# Reading a Charged, Aromatic Strand: A Nanobody Meets a UspA Domain

How does a small protein hold a surface where acids, bases and aromatic rings sit side by side? Every charge on such a site needs an opposite charge or a polar partner, every ring needs something to cover it, and the exposed strand backbone needs hydrogen bonds. Serving one of these needs can easily spoil another.

The target is a UspA domain-containing protein, and the binder is a nanobody that approaches it with three loops. Everything here, structures and binding effects alike, is predicted by computation; nothing has been measured.

Target sequence: MKDSHAHQFELGTDGPKVIVVGMDGSDSSYRAAAYAAGLARRQNALLAAVYVQPVMSAGAAVGAPVAETTDRIAEDLVAEIRTETDRVKGIFDFRWEFHTFRGDPYNGLVKAADQLKADAVVVGASEQAGHRIIGSVAVRLVKAGRWPVTVVP

Starting nanobody, numbered sequentially along the chain: QVQLQESGGGLVQAGGSLKLSCTASGLTSSLQQMGWFRQIARKKREFVASIAVVSGITNYLDSVKGRFIISRDDAKNTLYLQMNSLKPEDTAVYYCAAAKSTPDELTEEQFDYWGQGTQVTVSS

Predicted complex (target, then binder):
């Protein structure tokens, strides 16, 4: 089965136009964003920073407290990205957008990558028991086989 | 702070056209998305159209897709909504809105800044 993306993306002729980076506010996600920004700049691509806002499943209605908390995290993320891009404007310029999606991290990133027509997905490494490992989101993205995936330690 | 000011509303016959404008001022470099909402009677404001500031990606309410065209002039910090083939059910107060992020769900709660609204009335 051919990847519908493959015949429109060839090495050296049509590099990535949209790079999605998953962000959750962790240090590794910021390192992933910095790496992805460098790729986006060199490729003249859009960096789409994506925060997946968690929601309660199983029919529980979680009102304003959950939405308010995740909205604040989203606001802090976009503000920090803007602060960093403003500080280096004119020296290290790149096109970027900040997107939010709802759901669990994996399904949210898949939805984001589909809707944004991502050419590549970048995620940070997870930390488990004090070690940097490839977390379940990154493993699932690689196994899905739909996008080039970079995991940034 | 960002201030939004709409203009271009008015009375038009069914099948007619109007073009709404919205000028943004203040800290406009913080904006990631702009859009139009409308309020019919005492209902919640419903999403009409949006445009991402950097990529230019647009979204439309299904009932206006093909009839309304959202656009933006970066140099003037001005958002437009070209409304064609207007119907009586398009009658509403139209609001310009802007956000510091680009949320997947396009609800009024996801937009940070709002204009005062402009009345559009479509007569049959």
């Amino acid at each position: 089965m051919k990847d519908s993306h493959a015949h429109q993306f060839e090495l050296g002729t049509d590099g990535p136009k949209v790079i999605v980076v998953g962000m959750d506010g962790s240090d590794s996600s910021y390192r992933a964003a910095a790496y992805a920004a460098g790729l986006a700049r060199r490729q003249n691509a859009l960096l789409a920073a994506v925060y997946v806002q968690p929601v309660m499943s199983a029919g529980a209605a979680v009102g304003a407290p959950v939405a308010e908390t995740t909205d604040r995290i989203a606001e802090d993320l976009v503000a920090e990205i803007r602060t960093e891009t403003d500080r280096v404007k004119g020296i290290f310029d790149f096109r970027w957008e900040f997107h939010t999606f709802r759901g669990d991290p994996y399904n949210g990133l898949v939805k984001a990558a589909d809707q944004l027509k991502a050419d590549a997905v970048v995620v940070g490494a997870s930390e488990q028991a004090g070690h940097r490992i490839i977390g379940s989101v990154a493993v699932r993205l690689v196994k899905a086989g739909r996008w080039p995936v970079t995991v940034v330690p | 702070q960002v201030q939004l000011q709409e203009s271009g509303g008015g009375l038009v016959q069914a099948g007619g056209s109007l073009k709404l404008s919205c000028t943004a001022s203040g800290l406009t470099s913080s904006l990631q998305q702009m859009g139009w909402f409308r309020q019919i009677a005492r209902k919640k404001r419903e999403f009409v159209a949006s445009i991402a500031v950097v990529s230019g990606i647009t979204n439309y309410l299904d009932s206006v897709k093909g009839r309304f065209i959202i656009s933006r002039d970066d140099a003037k910090n001005t958002l437009y909504l070209q409304m064609n083939s207007l119907k009586p059910e398009d009658t509403a107060v139209y609001y310009c809105a802007a956000a510091k992020s680009t949320p997947d769900e396009l609800t009024e709660e996801q937009f940070d800044y709002w204009g005062q609204g402009t009345q559009v009335t479509v007569s049959s």

The target's central strand runs from W96 to R102, flanked by helix residues such as D71, E75, R82 and K111. The binder's third loop lies along this strand: T102 pairs backbone to backbone with F98 and T100, and D104 does so with T100. The first loop reaches R82 and W96, and the second sits over R95 and E97. This design is the first parent. Each variant below changes the current parent, which is replaced only when a variant is favored over it.

## The third loop along the strand

What happens if E105, which forms a salt bridge with the target's R102, becomes an aromatic residue through E105Y? The variant is disfavored by the calculation. Y105 still packs against R102 and hydrogen-bonds to it, but tyrosine is neutral, so the likely cost is the lost charge pairing. The parent stays.

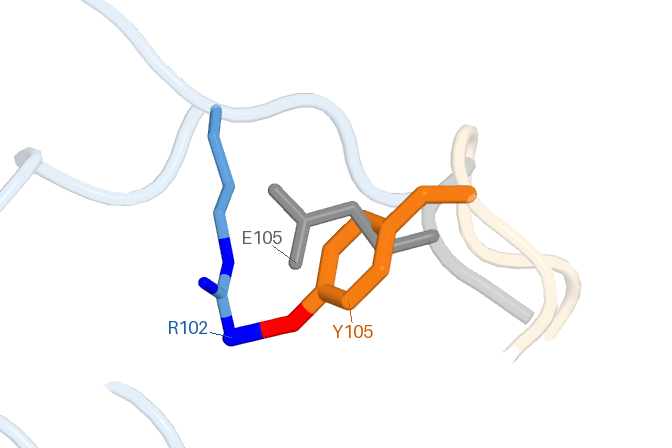
Close-up of E105Y with the target's R102; the old side chain is gray, the new one orange and the target blue. These views use one predicted model apiece and draw its polar contacts as dashes; the description keeps to bonds found in a majority of the models.

Now take two loops at once, with S55T/P103F. S55 hydrogen-bonds to the target's E97 through both its backbone and its side chain, while P103 only grazes T100. Can both positions take more bulk? This variant is expected to be a much weaker binder, and the model no longer settles on a reliable pose. With no dependable contacts to read, the loss cannot be assigned to either mutation. The parent is unchanged.

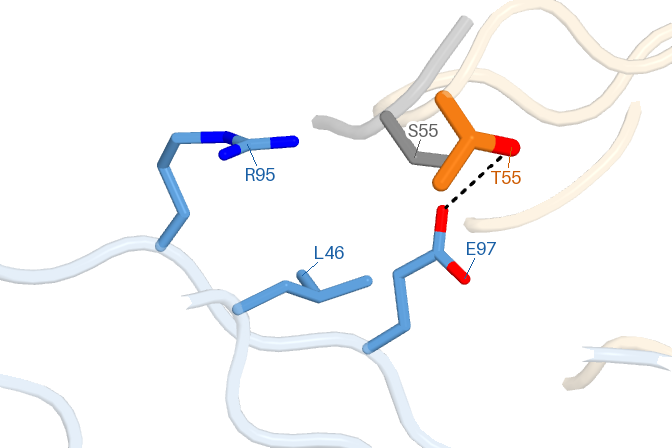
Close-up of S55T near the target's L46, R95 and E97.

K100 sits at the edge of the third loop, with only slight contact to the target's V78 and R82. Does its charge matter, or will K100Q do as well? The calculation disfavors the glutamine. Q100 touches the same two residues just as lightly, D104 gains a side-chain hydrogen bond to the backbone of R102, and S29 loses its backbone hydrogen bond to R82. These mixed changes do not clearly explain the result, and the parent is kept.

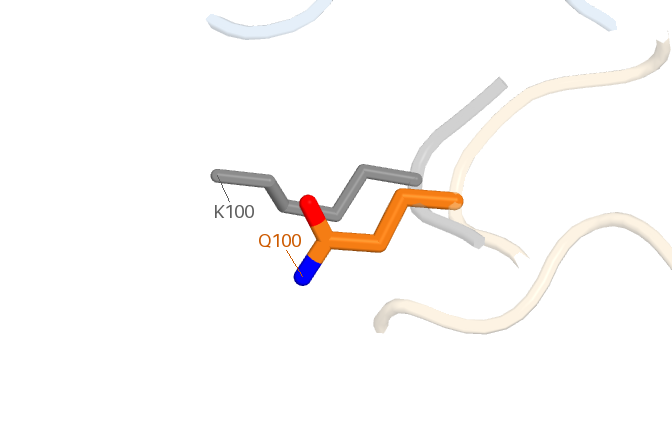
Close-up of K100Q, with no target residue close enough to be drawn.

## Where the second and third loops meet

A52, in the second loop, lightly touches the target's E97, and P103 lightly touches T100. Could longer or more polar side chains, as in A52K/P103T, use this space better? The answer is a strongly disfavored variant. Yet K52 packs on H99, T103 hydrogen-bonds to T100, and T102 trades its packing on H99 for a hydrogen bond. S29 again loses its bond to R82, but the contacts do not account for so large a drop. The parent remains.

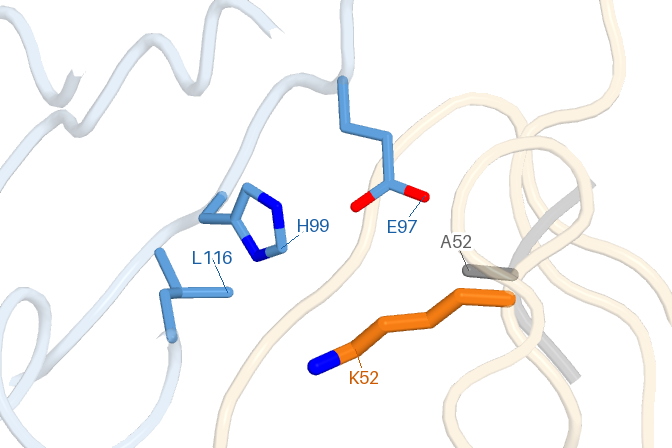
Close-up of A52K with the target's E97, H99 and L116.

What if the same proline becomes basic while the acid at 105 is reversed, as P103K/E105R? In the parent, P103 brushes T100 and E105 pairs with R102. The paired variant is expected to be a weaker binder. K103 does pack on T100, but R105 now lies against R102, and two positive charges side by side probably repel. The mutations were not separated, so K103's share is unknown. The parent does not change.

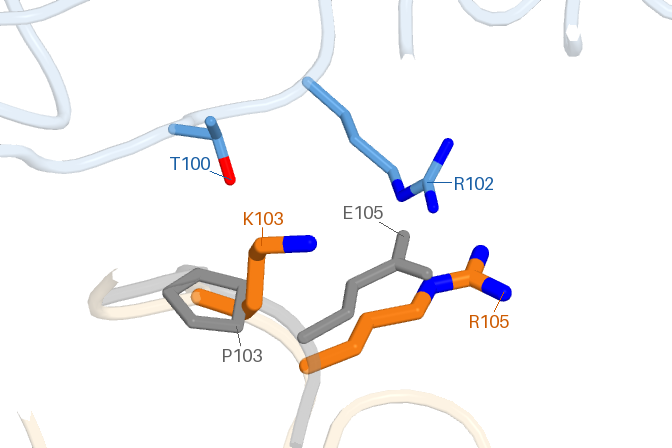
Close-up of P103K and E105R with the target's T100 and R102.

V54 packs on the target's R95 and E97 from the second loop. Would a ring there, V54Y, cover more? By the calculation, the variant is strongly disfavored. That is surprising, because Y54 keeps both packing partners and adds a backbone hydrogen bond to E97, while I57 begins to pack on L116. The contacts offer no explanation, a reminder that a longer contact list need not mean better predicted binding. The parent holds.

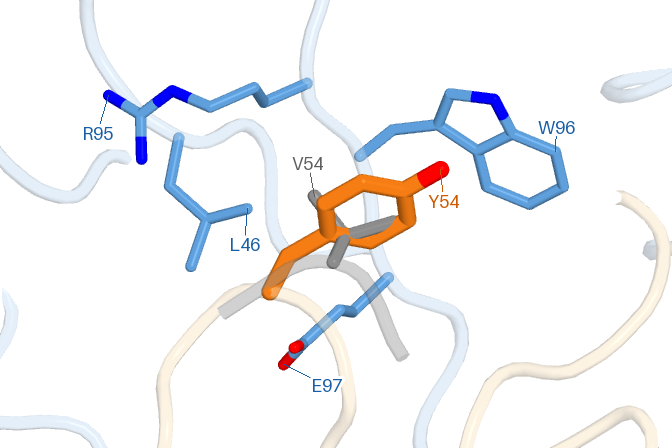
Close-up of V54Y with the target's L46, R95, W96 and E97.

## The first loop and its neighbors

Q32 packs on the target's W96 and E97, and its side chain hydrogen-bonds to the backbone of F98. D104 forms a salt bridge with K111, besides its backbone pairing. How much of this survives Q32N/D104L? The variant is expected to be a far weaker binder, and its pose is not reliable. Leucine cannot pair with a lysine's charge, which may contribute, but the shorter asparagine changed at the same time. The parent is retained.

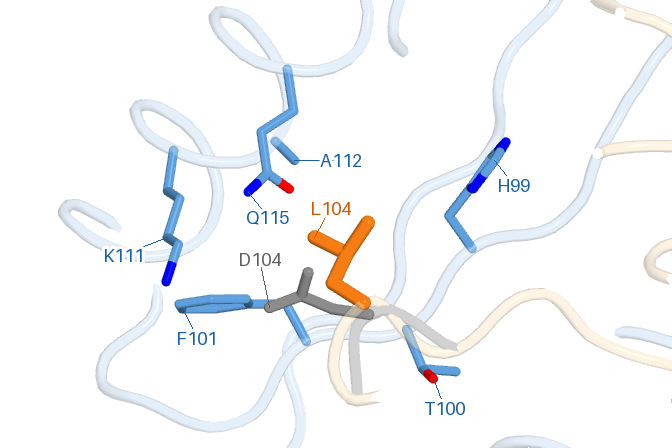
Close-up of D104L with the target's H99, T100, F101, K111, A112 and Q115.

S30 offers R82 only a backbone hydrogen bond. Since R82 is positively charged, should an acid, S30D, do better? The calculation calls it even, with no real difference from the parent. D30 does form the salt bridge and packs on R82, but S29 gives up its own backbone bond to the same residue, so gain and loss may roughly cancel. The parent carries on without the mutation.

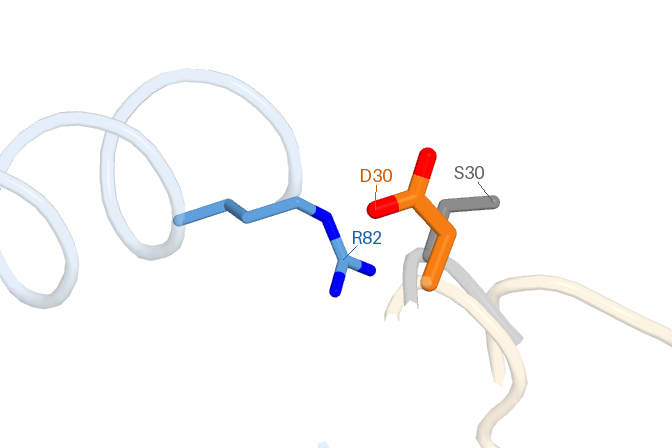
Close-up of S30D with the target's R82.

Back in the second loop, V53 lightly touches E97, and S55 holds E97 with two hydrogen bonds. Can V53W/S55N bring in an aromatic ring and still keep that grip? This variant is strongly disfavored, and no trustworthy pose emerges. Which mutation does the harm, and how, cannot be told. The parent is the same as before.

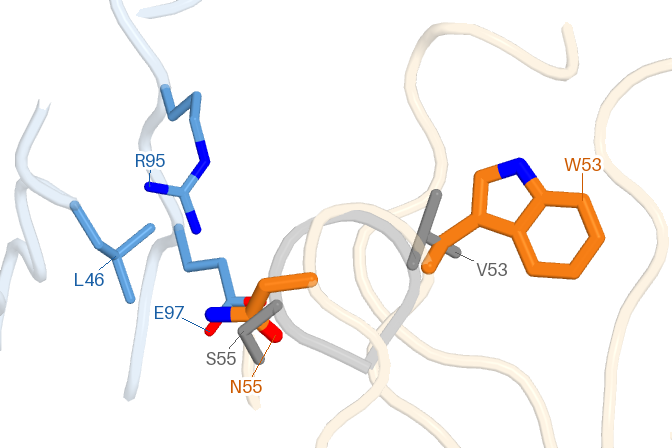
Close-up of V53W and S55N, laid onto the earlier design's pose, with the target's L46, R95 and E97.

## The ends of the third loop

T102 pairs with the strand through its backbone and packs on H99, while Q110 barely meets R102. What would T102V/Q110K do, with one residue made less polar and the other made basic? Here the variant is favored by the calculation. V102 keeps all of T102's contacts, K110 forms a salt bridge with the target's D71, and E105 adds packing on R102. The new charge pair is a plausible source of the gain, though the two mutations are not separated. Both are carried forward in a new parent.

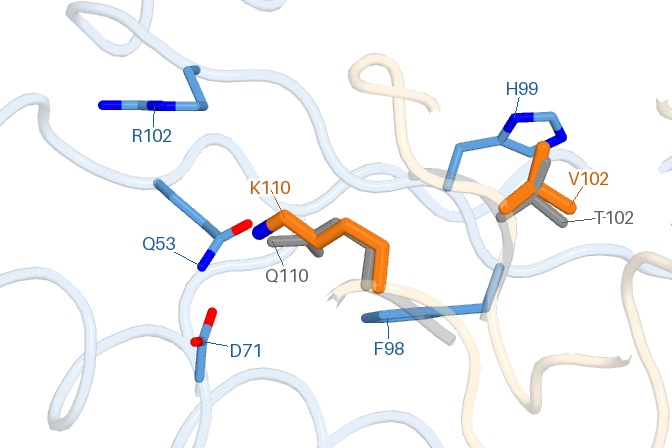
Close-up of T102V and Q110K with the target's Q53, D71, F98, H99 and R102.

Can this parent accept a ring in the first loop and a smaller residue in the third, as Q32Y/V102A? Q32 packs on E97 and bonds to F98's backbone; V102 packs on H99 and pairs with the strand. The variant is expected to bind much more weakly, and its pose is unreliable. Alanine offers less nonpolar surface than valine, and tyrosine replaces Q32's amide, but neither can be singled out. The parent stays in place.

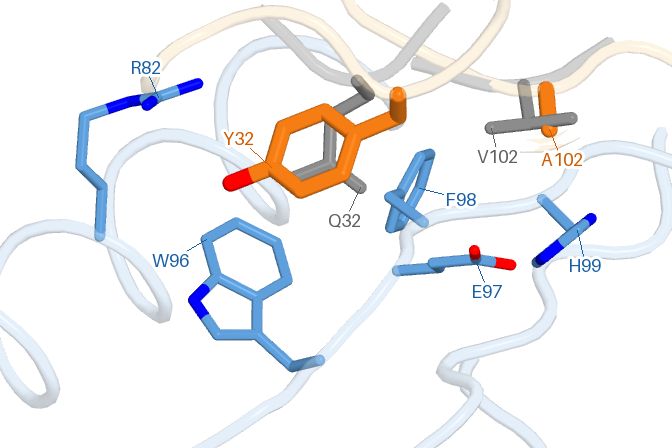
Close-up of Q32Y and V102A with the target's R82, W96, E97, F98 and H99.

P103 still only grazes T100. What does a small polar side chain offer there, with P103S as the sole mutation? The calculation favors it. S103 hydrogen-bonds to T100, and Q32 regains its packing on W96. Proline's side chain has no polar group, so the new hydrogen bond is a reasonable explanation. P103S joins the parent.

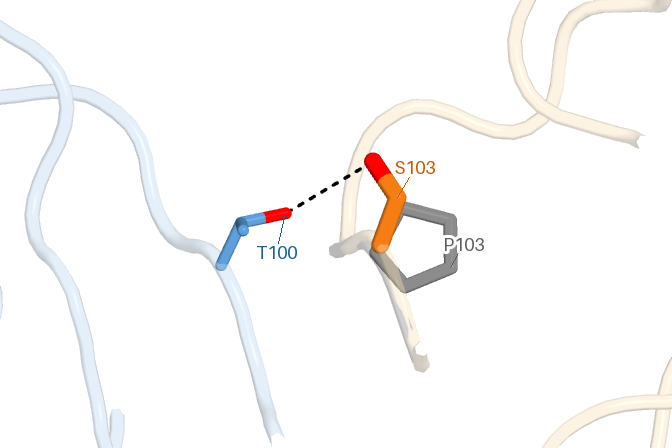
Close-up of P103S with the target's T100.

## The second loop's grip on E97

S30 gives R82 a backbone hydrogen bond, and S55 gives E97 both a backbone and a side-chain one. Does the site prefer larger side chains, S30L/S55Y? The pair is strongly disfavored. L30 keeps its bond, and Y55 packs on L46 and L116, but Y55 holds E97 only through its backbone. The whole pose shifts, and I57 and K100 lose contacts with L116 and R82. Losing serine's side-chain bond may matter, though L30 changed too. The parent survives intact.

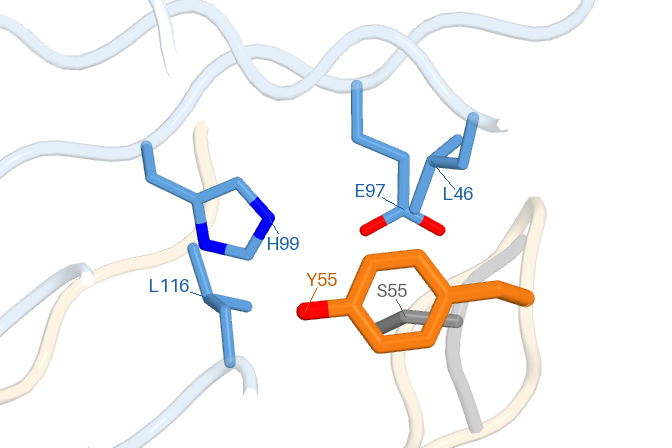
Close-up of S55Y with the target's L46, E97, H99 and L116.

What of V53E/V102Q? V53 only skims E97, while V102 packs on H99 and pairs with F98 and T100. The variant is expected to be a far weaker binder, even though Q102 keeps those contacts and adds hydrogen bonds to E97 and T100. E53 finds no lasting partner, and V54, I57 and K100 all lose contacts. An acid near E97 is likely to be repelled, but the mutations came together. The parent is not replaced.

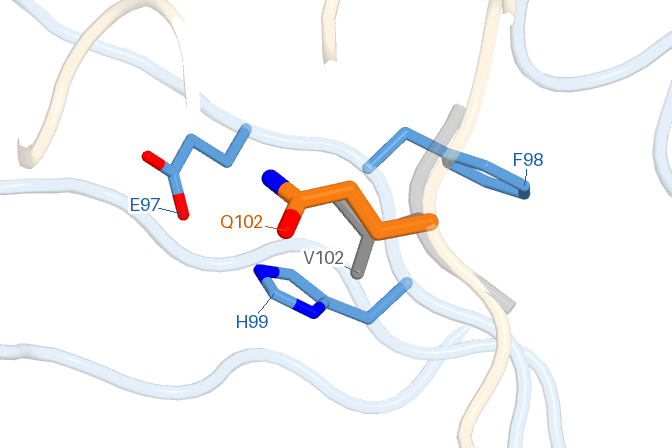
Close-up of V102Q with the target's E97, F98 and H99.

## Between the strand and the helix

S101 packs only on F98. Nearby, the helix shows A74 and V78. Would a large aromatic residue, S101Y, bridge the two? The variant is favored by the calculation. Y101 packs on A74, V78, F98 and T100, while V53, V102 and D104 each add a contact. A ring covers far more nonpolar surface than serine can, which probably helps. S101Y enters the parent.

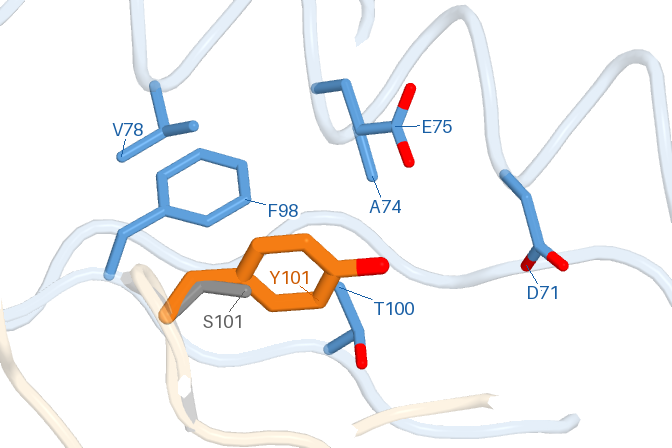
Close-up of S101Y with the target's D71, A74, E75, V78, F98 and T100.

K110 forms a salt bridge with D71. How much does the sign of its charge count, if K110E reverses it? The calculation disfavors the reversal. E110 finds a salt bridge with R102 but now sits close to D71, acid near acid, and V53 loses its backbone bond to E97. Repulsion from D71 is the likely reason. K110 remains in the parent.

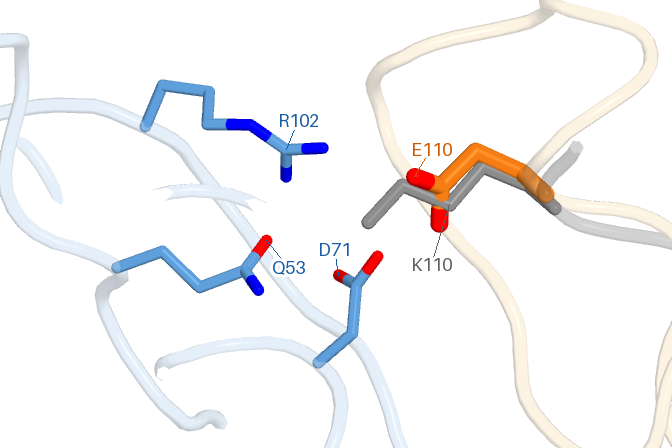
Close-up of K110E with the target's Q53, D71 and R102.

Finally, S55 alone: if E97 is acidic, should S55R hold it better than serine's hydrogen bonds? The variant is strongly disfavored. R55 packs on L46 and E97, keeps its backbone bond and reaches the backbone of L116. But serine's side-chain bond to E97 is gone, as are the backbone bonds from V53 and V54 and Q32's packing on W96. Opposite charge apparently does not make up for these losses. The parent stands.

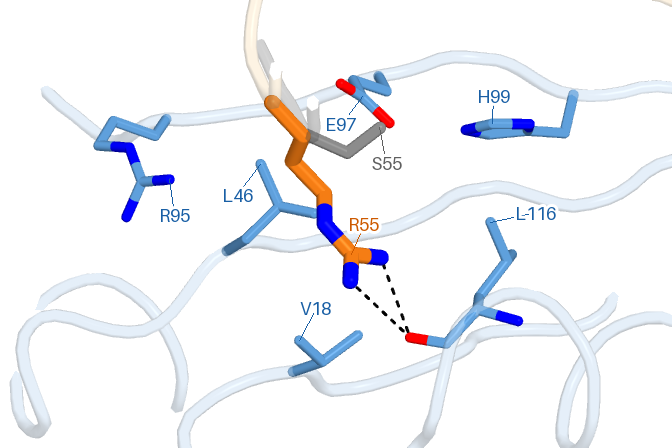
Close-up of S55R with the target's V18, L46, R95, E97, H99 and L116.

The overall best design therefore carries S101Y, T102V, P103S and Q110K. It is expected to be a much stronger binder than the starting design, and its interface is modelled with confidence.

Final nanobody: QVQLQESGGGLVQAGGSLKLSCTASGLTSSLQQMGWFRQIARKKREFVASIAVVSGITNYLDSVKGRFIISRDDAKNTLYLQMNSLKPEDTAVYYCAAAKYVSDELTEEKFDYWGQGTQVTVSS

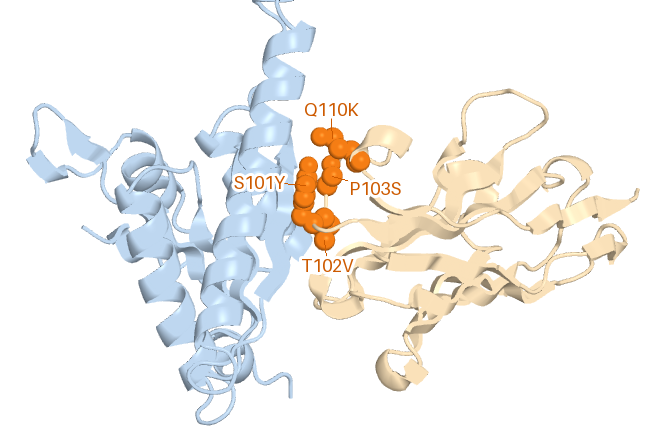
The whole final complex, target pale blue and binder pale orange, with the side chains that differ from the start as orange spheres.

## What this target wants from a binder

The predictions favor a third loop that runs along the F98 to R102 strand and matches each neighbor in turn. Position 101 favors a large aromatic side chain, which spans F98 and the helix at A74 and V78. Position 103 favors a small hydroxyl, since serine gains where it is tested alone; phenylalanine, threonine and lysine appear only in disfavored pairs. Position 105 favors an acid facing R102, and position 110 a base facing D71. Valine at 102 is a more tentative choice, because it arrived together with Q110K.

In the second loop, serine at 55 is the clearest preference: all four replacements fall in strongly disfavored variants, although only arginine was tried alone. Valine at 54 is favored over tyrosine. Glutamine at 32 and aspartate at 104 look worth keeping, but they were changed only in pairs. Lysine at 100 is favored over glutamine for reasons the contacts do not show, and an acid at 30 brings no predicted gain.

What the predictions speak against is like charge beside R102 or D71, and extra bulk or charge over E97 at the expense of the hydrogen bonds already there.